Nanobody replacements against a MoaD/ThiS family protein

The target is a MoaD/ThiS family protein from Cellvibrionales: MINLLFFGRLGDFAKNVPDTIDASTPREIIEFLQQDFPILAAELRDPHVLIAVNKSIADWDSELTDDCEVAFLPPVTGG

The starting nanobody, numbered sequentially: QVQLQESGGGLVQAGGSLRLTCALSERIPNTYKVGWFRQPPGKEREFVASLNWLVGRAHYTDSVKGRFTISRDNAENTLYLQMNSLKTEDTAVYYCAAGSVYKRDTVEGVEYWGQGTQVTVSS

Folding the sequences together gives this model.
């Protein structure tokens, strides 16, 4: 199971998202979220959203290991 | 309500093969896993294999890797377990199971159970 975190304004769209998900890449996570939380998934598709796996910057196809943490960080606003 | 119906169990010699079938009474949400658990004689029900319905990713318990293959037919709404190179320790009641991708592959994470089909592997 993968532990999910949504930072900043992304958290406003993630209020009902469960804390964990069974996925092998961040791409699988957004594919599942598209089904159950389509507004959040649309926000995550912004190319300026960053992905961190265990606090290290990662990409959509990074291989996830059990109990790792995947965080989605919003774009910098205002400037 | 989803109903799961297993078939294909029986008696088979060690080294042999069986194919289990699970018919689902209706389409399940794409964010579900569908899979198989088994309960060996005198033991608790244990995970065997699962298939992520949307992405098609399979997961297997270590003792069946390379011998068992999980697959599906979306048009017939059916899940299969091909069991090859069967061993006597594979003897169990096999249960079709379904649960959310938000839950672990554990008995507690399963939302829907079939009634089970007996597989007996003789030496």
């Amino acid at each position: 199971m993968i532990n999910l975190l949504f930072f900043g304004r992304l958290g406003d769209f993630a209020k009902n998202v469960p804390d964990t998900i069974d996925a092998s890449t961040p791409r699988e996570i957004i594919e599942f979220l598209q089904q159950d939380f389509p507004i959040l998934a649309a926000e995550l598709r912004d190319p300026h959203v960053l992905i961190a796996v265990n606090k290290s910057i990662a990409d959509w196809d990074s291989e996830l290991t059990d109990d790792c943490e995947v965080a989605f960080l919003p774009p910098v606003t205002g400037g | 309500q989803v109903q799961l119906q297993e078939s294909g169990g029986g008696l088979v010699q060690a080294g042999g093969s069986l194919r289990l079938t699970c018919a689902l009474s209706e389409r399940i949400p794409n964010t579900y896993k569908v899979g198989w658990f088994r309960q060996p004689p005198g033991k608790e029900r244990e995970f065997v294999a699962s298939l992520n319905w949307l992405v098609g990713r399979a997961h297997y318990t270590d003792s069946v890797k390379g011998r068992f293959t999980i697959s599906r037919d979306n048009a017939e709404n059916t899940l299969y377990l091909q069991m090859n190179s069967l061993k006597t320790e594979d003897t169990a009641v096999y249960y079709c199971a379904a649960g959310s991708v938000y839950k672990r592959d554990t008995v507690e994470g399963v939302e829907y159970w079939g009634q089970g089909t007996q597989v007996t592997v003789s030496s």

All structures and outcomes here are computed predictions, with nothing measured at the bench.

1. Binder Val55, in CDR2, rests against target Glu28 and Phe32. Were the binder to carry V55N, how would it fare against the starting design, our first template? Worse, the prediction says. Asn55 hydrogen-bonds to Glu28 but leaves Phe32, suggesting that a polar bond is a poor trade for covering that aromatic ring.

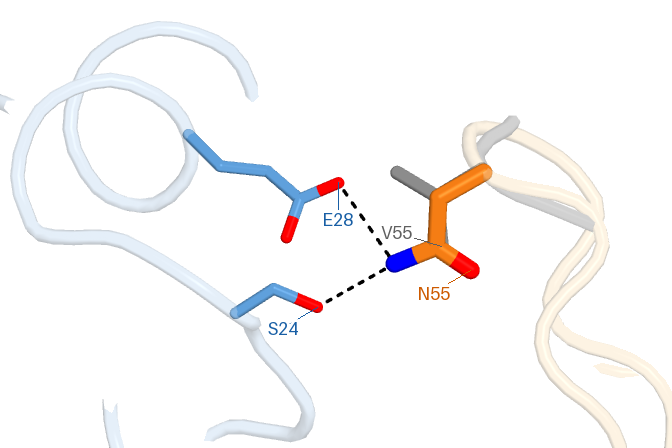
V55N near target Ser24 and Glu28, with the old binder laid onto the new pose (old side chain gray, new orange, target residues blue). These views use one predicted model apiece and draw its polar contacts as dashes; the text follows the consensus of the predictions, so the two can differ.

2. Binder Leu54 lies against target Glu31, Phe32 and Gln35. Could you say whether L54Y is favourable for binding? It is predicted to be neutral, so the template stays. Tyr54 finds no lasting partner, but a new backbone hydrogen bond from binder Tyr102 to target Thr20 may compensate.

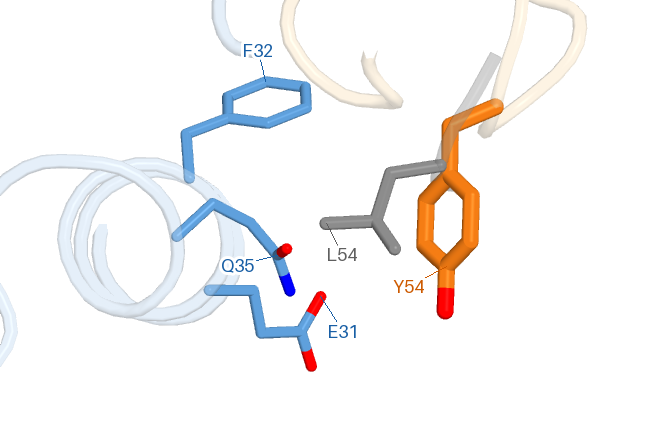
L54Y with target Glu31, Phe32 and Gln35.

3. Binder Ile28, in CDR1, makes no consistent contact with the target. Should we expect I28V to leave binding intact, or change it? Predicted binding stays about the same, and the template is kept. Val28 is equally uninvolved, which probably explains why.

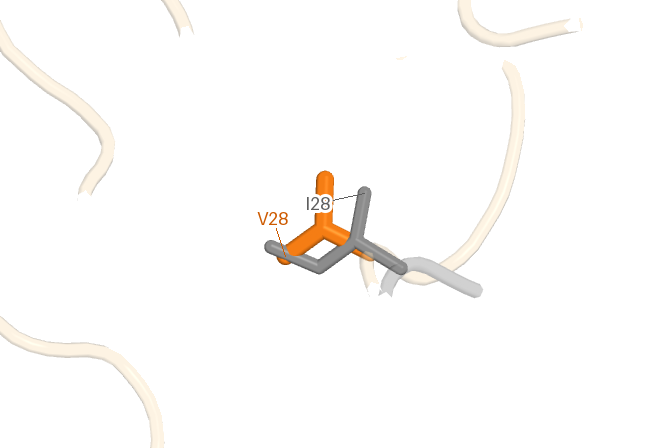
I28V, with no target residue near enough to draw.

4. Binder Thr31 touches target Phe32 and Gln35 and hydrogen-bonds to Asp36, while binder Asn52 and Leu54 also meet Phe32. Would the T31S/N52L/L54D mutant bind more weakly than the template, or more strongly? More weakly, as modelled. Ser31 keeps the hydrogen bond and Leu52 touches target Asp22 and Phe32, but binder positions 31, 54 and 55 all leave Phe32. Uncovering that ring may be the cost, though no single replacement can be blamed.

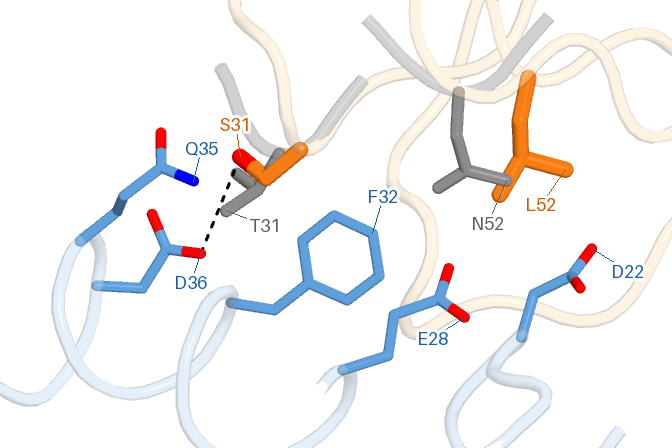
T31S/N52L with target Asp22, Glu28, Phe32, Gln35 and Asp36.

5. Binder Lys33 forms a salt bridge with target Asp22, binder Asp105 sits near that same acid, and binder Leu54 leans on the target helix. Is K33G/L54N/D105E likely to gain or lose affinity? A large loss is predicted, and the binder cannot be placed reliably. Removing the positive charge while keeping a nearby negative one plausibly contributes.

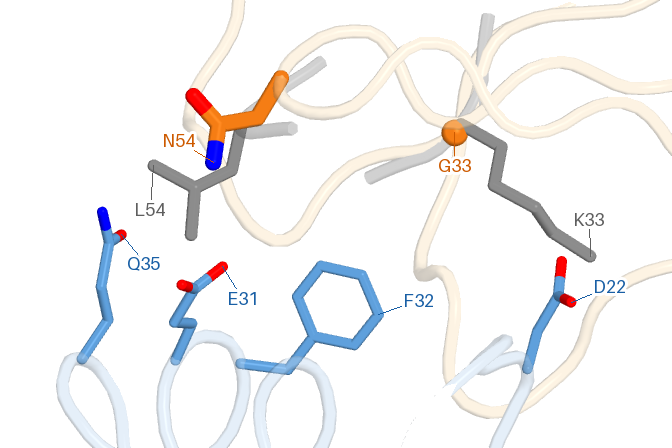
K33G/L54N with target Asp22, Glu31, Phe32 and Gln35.

6. Binder Asn52 touches target Phe32. How would a binder carrying N52F fare? It is predicted to do better, and becomes the template. Phe52 lies against target Asp22 and Phe32, although binder Arg57 lets go of target Asp22 and Ala23. A nonpolar neighbour probably suits Phe32 better than an amide does.

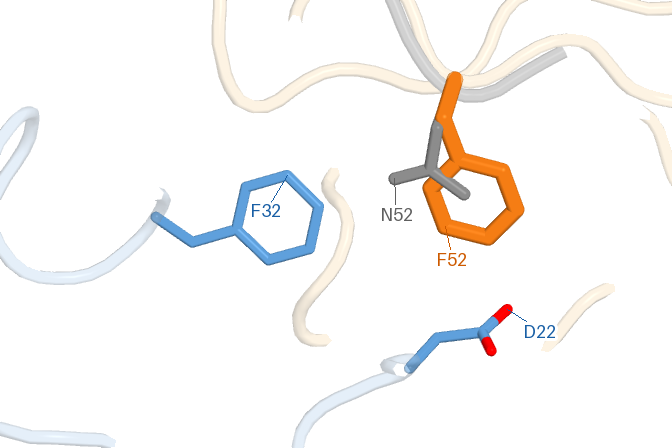
N52F with target Asp22 and Phe32.

7. Binder Leu54 still contacts target Glu31, Phe32 and Gln35. Is L54I a favourable replacement? No, predicted binding is far worse. Ile54 keeps Phe32 and Gln35 but loses Glu31. Branching nearer the backbone may fit this template poorly, though so small a contact change hardly explains the drop.

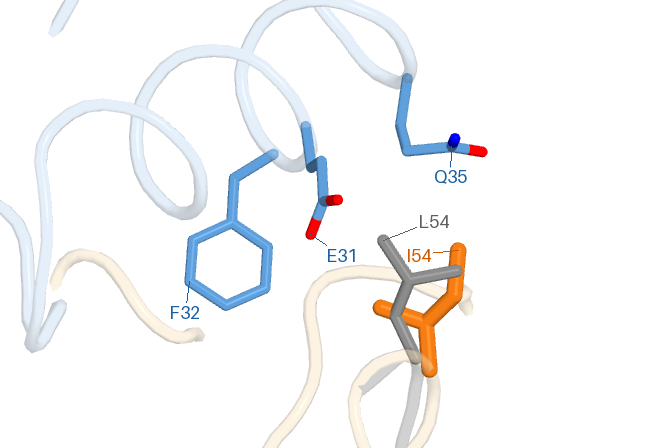
L54I with target Glu31, Phe32 and Gln35.

8. Should we expect L54Y, replacing that same helix-facing leucine, to leave this template's binding intact? No, it is predicted to become much worse. Tyr54 again has no stable contact. Since the starting design tolerates this replacement, its cost appears to depend on the residue at binder position 52.

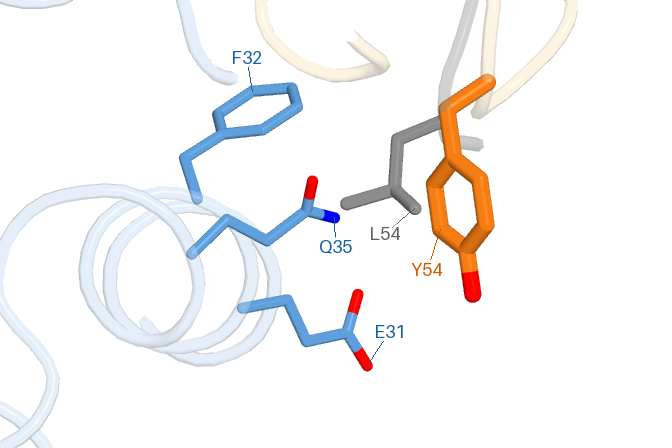
L54Y with target Glu31, Phe32 and Gln35.

9. Binder Phe52 rests on target Asp22 and Phe32. Would the F52A mutant bind more weakly or more strongly? Neither: the predictions are roughly equal, and the template keeps Phe52. Ala52 only grazes Phe32, but binder Arg57 regains target Asp22 and Ala23, which may offset the missing ring.

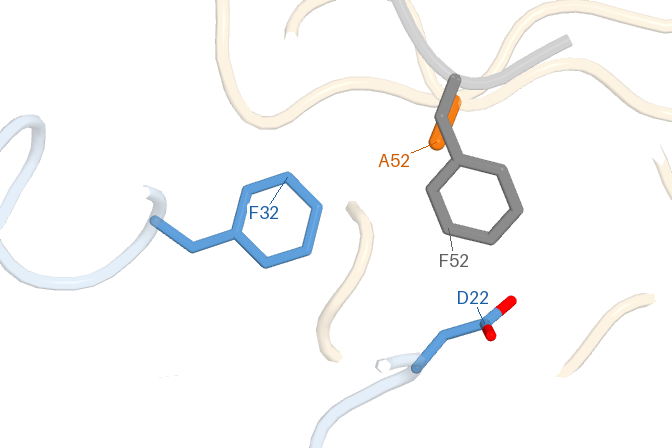
F52A with target Asp22 and Phe32.

10. Binder Leu54 meets the helix, and binder Arg57 touches target Ser24 and pairs with Glu28. Binder Val101, in CDR3, covers target Ile21 and Phe32 and bonds backbone to backbone with Asp22. Will L54Y/R57N/V101N gain or lose affinity? It is expected to lose a great deal, and no dependable binding arrangement emerges. Giving up a salt bridge and nonpolar packing together is probably too much.

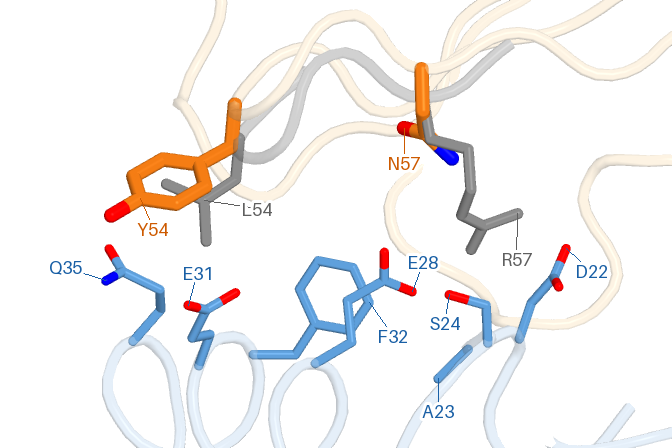
L54Y/R57N laid onto the earlier design's pose, with target residues including Asp22, Ser24, Glu28 and Phe32.

11. Binder Ile28 still has no regular partner on the target. Were this template to carry I28V, how would it fare? About on par, by prediction, so Ile28 stays. Val28 also sits outside the interface, where one methyl group presumably matters little.

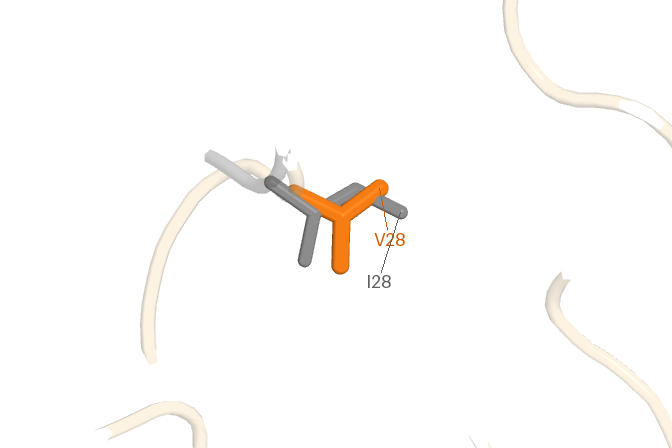
I28V, with no target residue within drawing range.

12. Binder Asn30 lies against target Gln35. Would you call N30R favourable? No, it is predicted to be unfavourable. Arg30 holds no lasting contact, suggesting that the short amide fits beside Gln35 better than a long, charged chain.

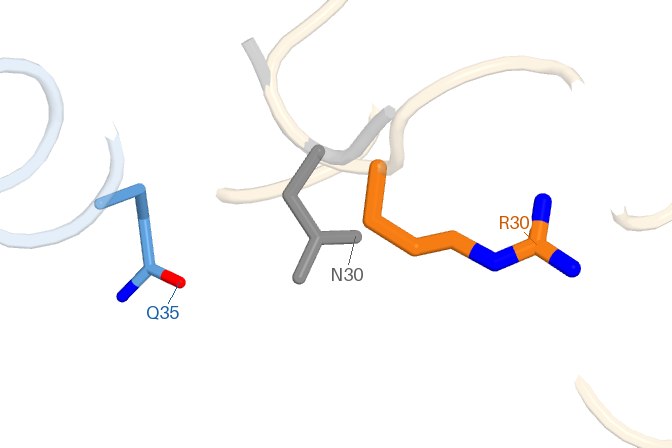
N30R with target Gln35.

13. Binder Phe52 spans target Asp22 and Phe32. Should F52Y leave binding intact, or change it? The modelled change is for the worse. Tyr52 touches and hydrogen-bonds to Asp22 but leaves Phe32, so the hydroxyl may draw the ring away from its nonpolar partner.

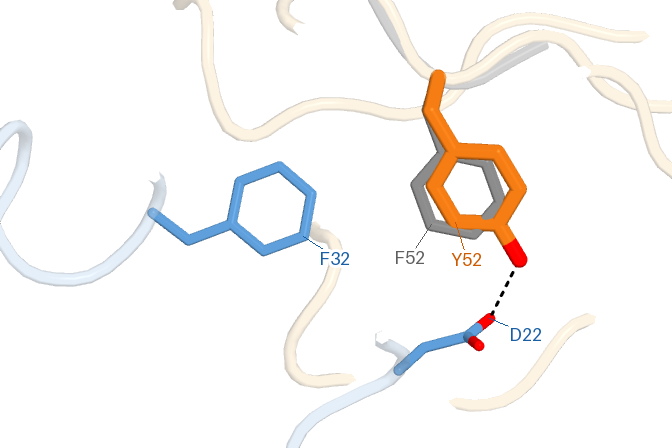
F52Y with target Asp22 and Phe32.

14. Binder Thr31, Phe52 and Leu54 all touch target Phe32, and Thr31 also hydrogen-bonds to target Asp36. Would T31S/F52A/L54I bind more weakly or more strongly? More strongly, the prediction says, and it becomes the template. Ala52 and Ile54 rest on Phe32, Ser31 only brushes the target, and binder Tyr102 releases Asp36. Binder Asn30 gains hydrogen bonds to target Glu31 and Gln35, and binder Val55 reaches Glu31. Smaller side chains may let the loops resettle along the helix. The gain belongs to the combination, since neither F52A nor L54I helps alone and T31S is untested alone.

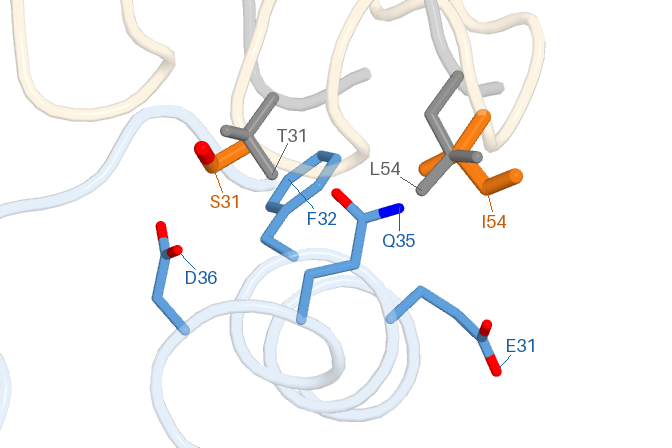
T31S/L54I with target Glu31, Phe32, Gln35 and Asp36.

15. Binder Ile54 touches target Phe32, binder Val55 covers target Glu28, Glu31 and Phe32, and binder Lys103 skims target Met1 and Asp22. Is I54V/V55L/K103Y likely to gain or lose affinity? The computed loss is large. Val54 loses steady contact, Leu55 and Tyr103 make only glancing ones, and binder Asn30 loses its hydrogen bonds. A poorer fit along the helix seems likely, despite a new bond from binder His59 to Asp22.

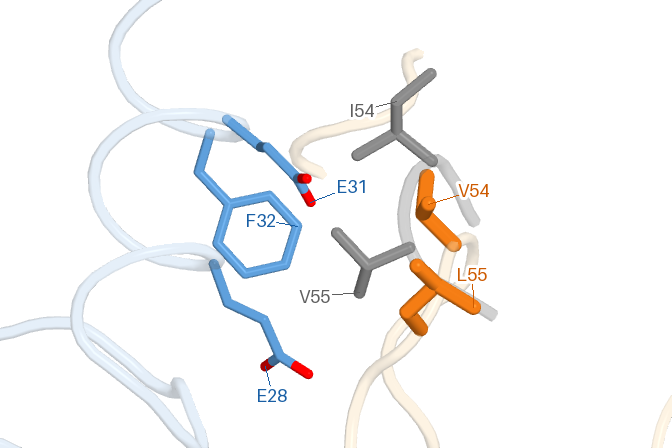
I54V/V55L with target Glu28, Glu31 and Phe32.

16. Binder Lys33 pairs with target Asp22. How would a binder carrying K33D fare? Far worse in the prediction, which yields no trustworthy placement. The likely cause is that a salt bridge gives way to repulsion between two acids.

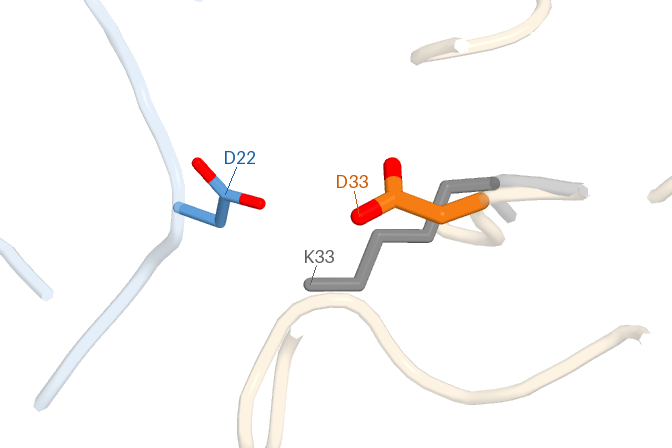
K33D laid onto the earlier design's pose, with target Asp22.

17. Binder Ser31 grazes target Phe32 and Asp36, binder Arg57 bonds to target Asp22, Ser24 and Glu28, and binder Val101 covers target Ile21 and Phe32. Is S31Y/R57K/V101H favourable? No, it is predicted to be highly unfavourable, and the complex is too uncertain to read contacts from. Bulky rings may crowd Phe32, and lysine may not reproduce arginine's network, but these effects cannot be separated.

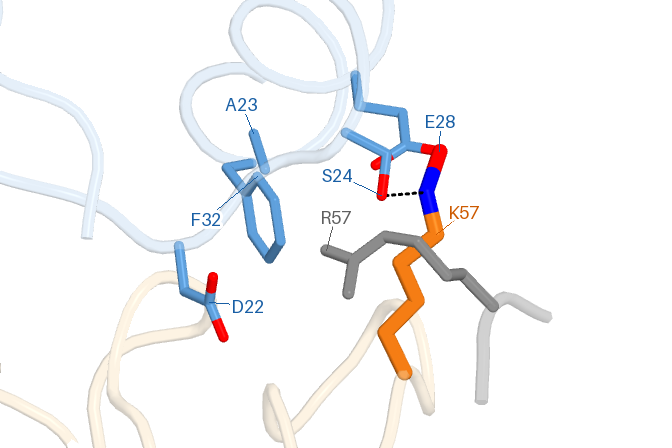
R57K with target Asp22, Ala23, Ser24, Glu28 and Phe32.

The best design is mutant 14, which differs from the start by T31S/N52A/L54I and is predicted to bind far better, with a confidently modelled interface: QVQLQESGGGLVQAGGSLRLTCALSERIPNSYKVGWFRQPPGKEREFVASLAWIVGRAHYTDSVKGRFTISRDNAENTLYLQMNSLKTEDTAVYYCAAGSVYKRDTVEGVEYWGQGTQVTVSS

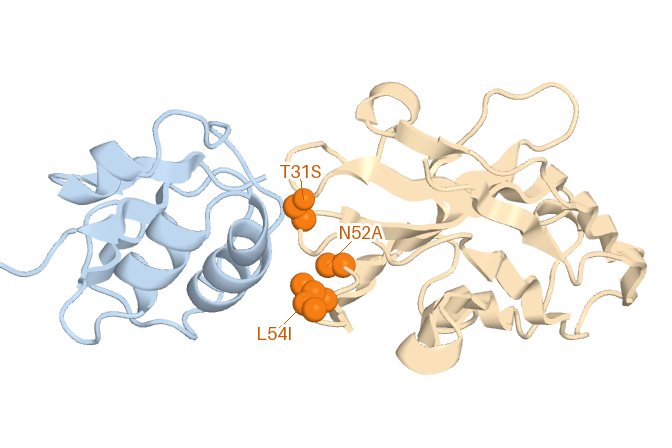
The final complex, with the target pale blue, the binder pale orange and the side chains that differ from the start as orange spheres.

The predictions favour a binder that covers target Phe32 with nonpolar side chains, here Ala52, Ile54, Val55 and Val101. Binder positions 52 and 54 are best chosen together, since the same replacement at 54 fares differently on different templates. Beside this patch, they favour a short amide at binder position 30, hydrogen-bonding to the target helix.

They also favour positive charges facing the target's acids, most clearly binder Lys33 opposite target Asp22. In the best design, binder Arg57 bridges target Asp22 and Glu28, binder Arg104 pairs with target Asp67, and binder Tyr102 lies on target Pro18 and Ile21, though none of these, nor Val101, is tested alone. Avoid an acid at binder position 33, arginine at 30, and polar groups at 52 or 55 that trade contact with target Phe32 for a hydrogen bond.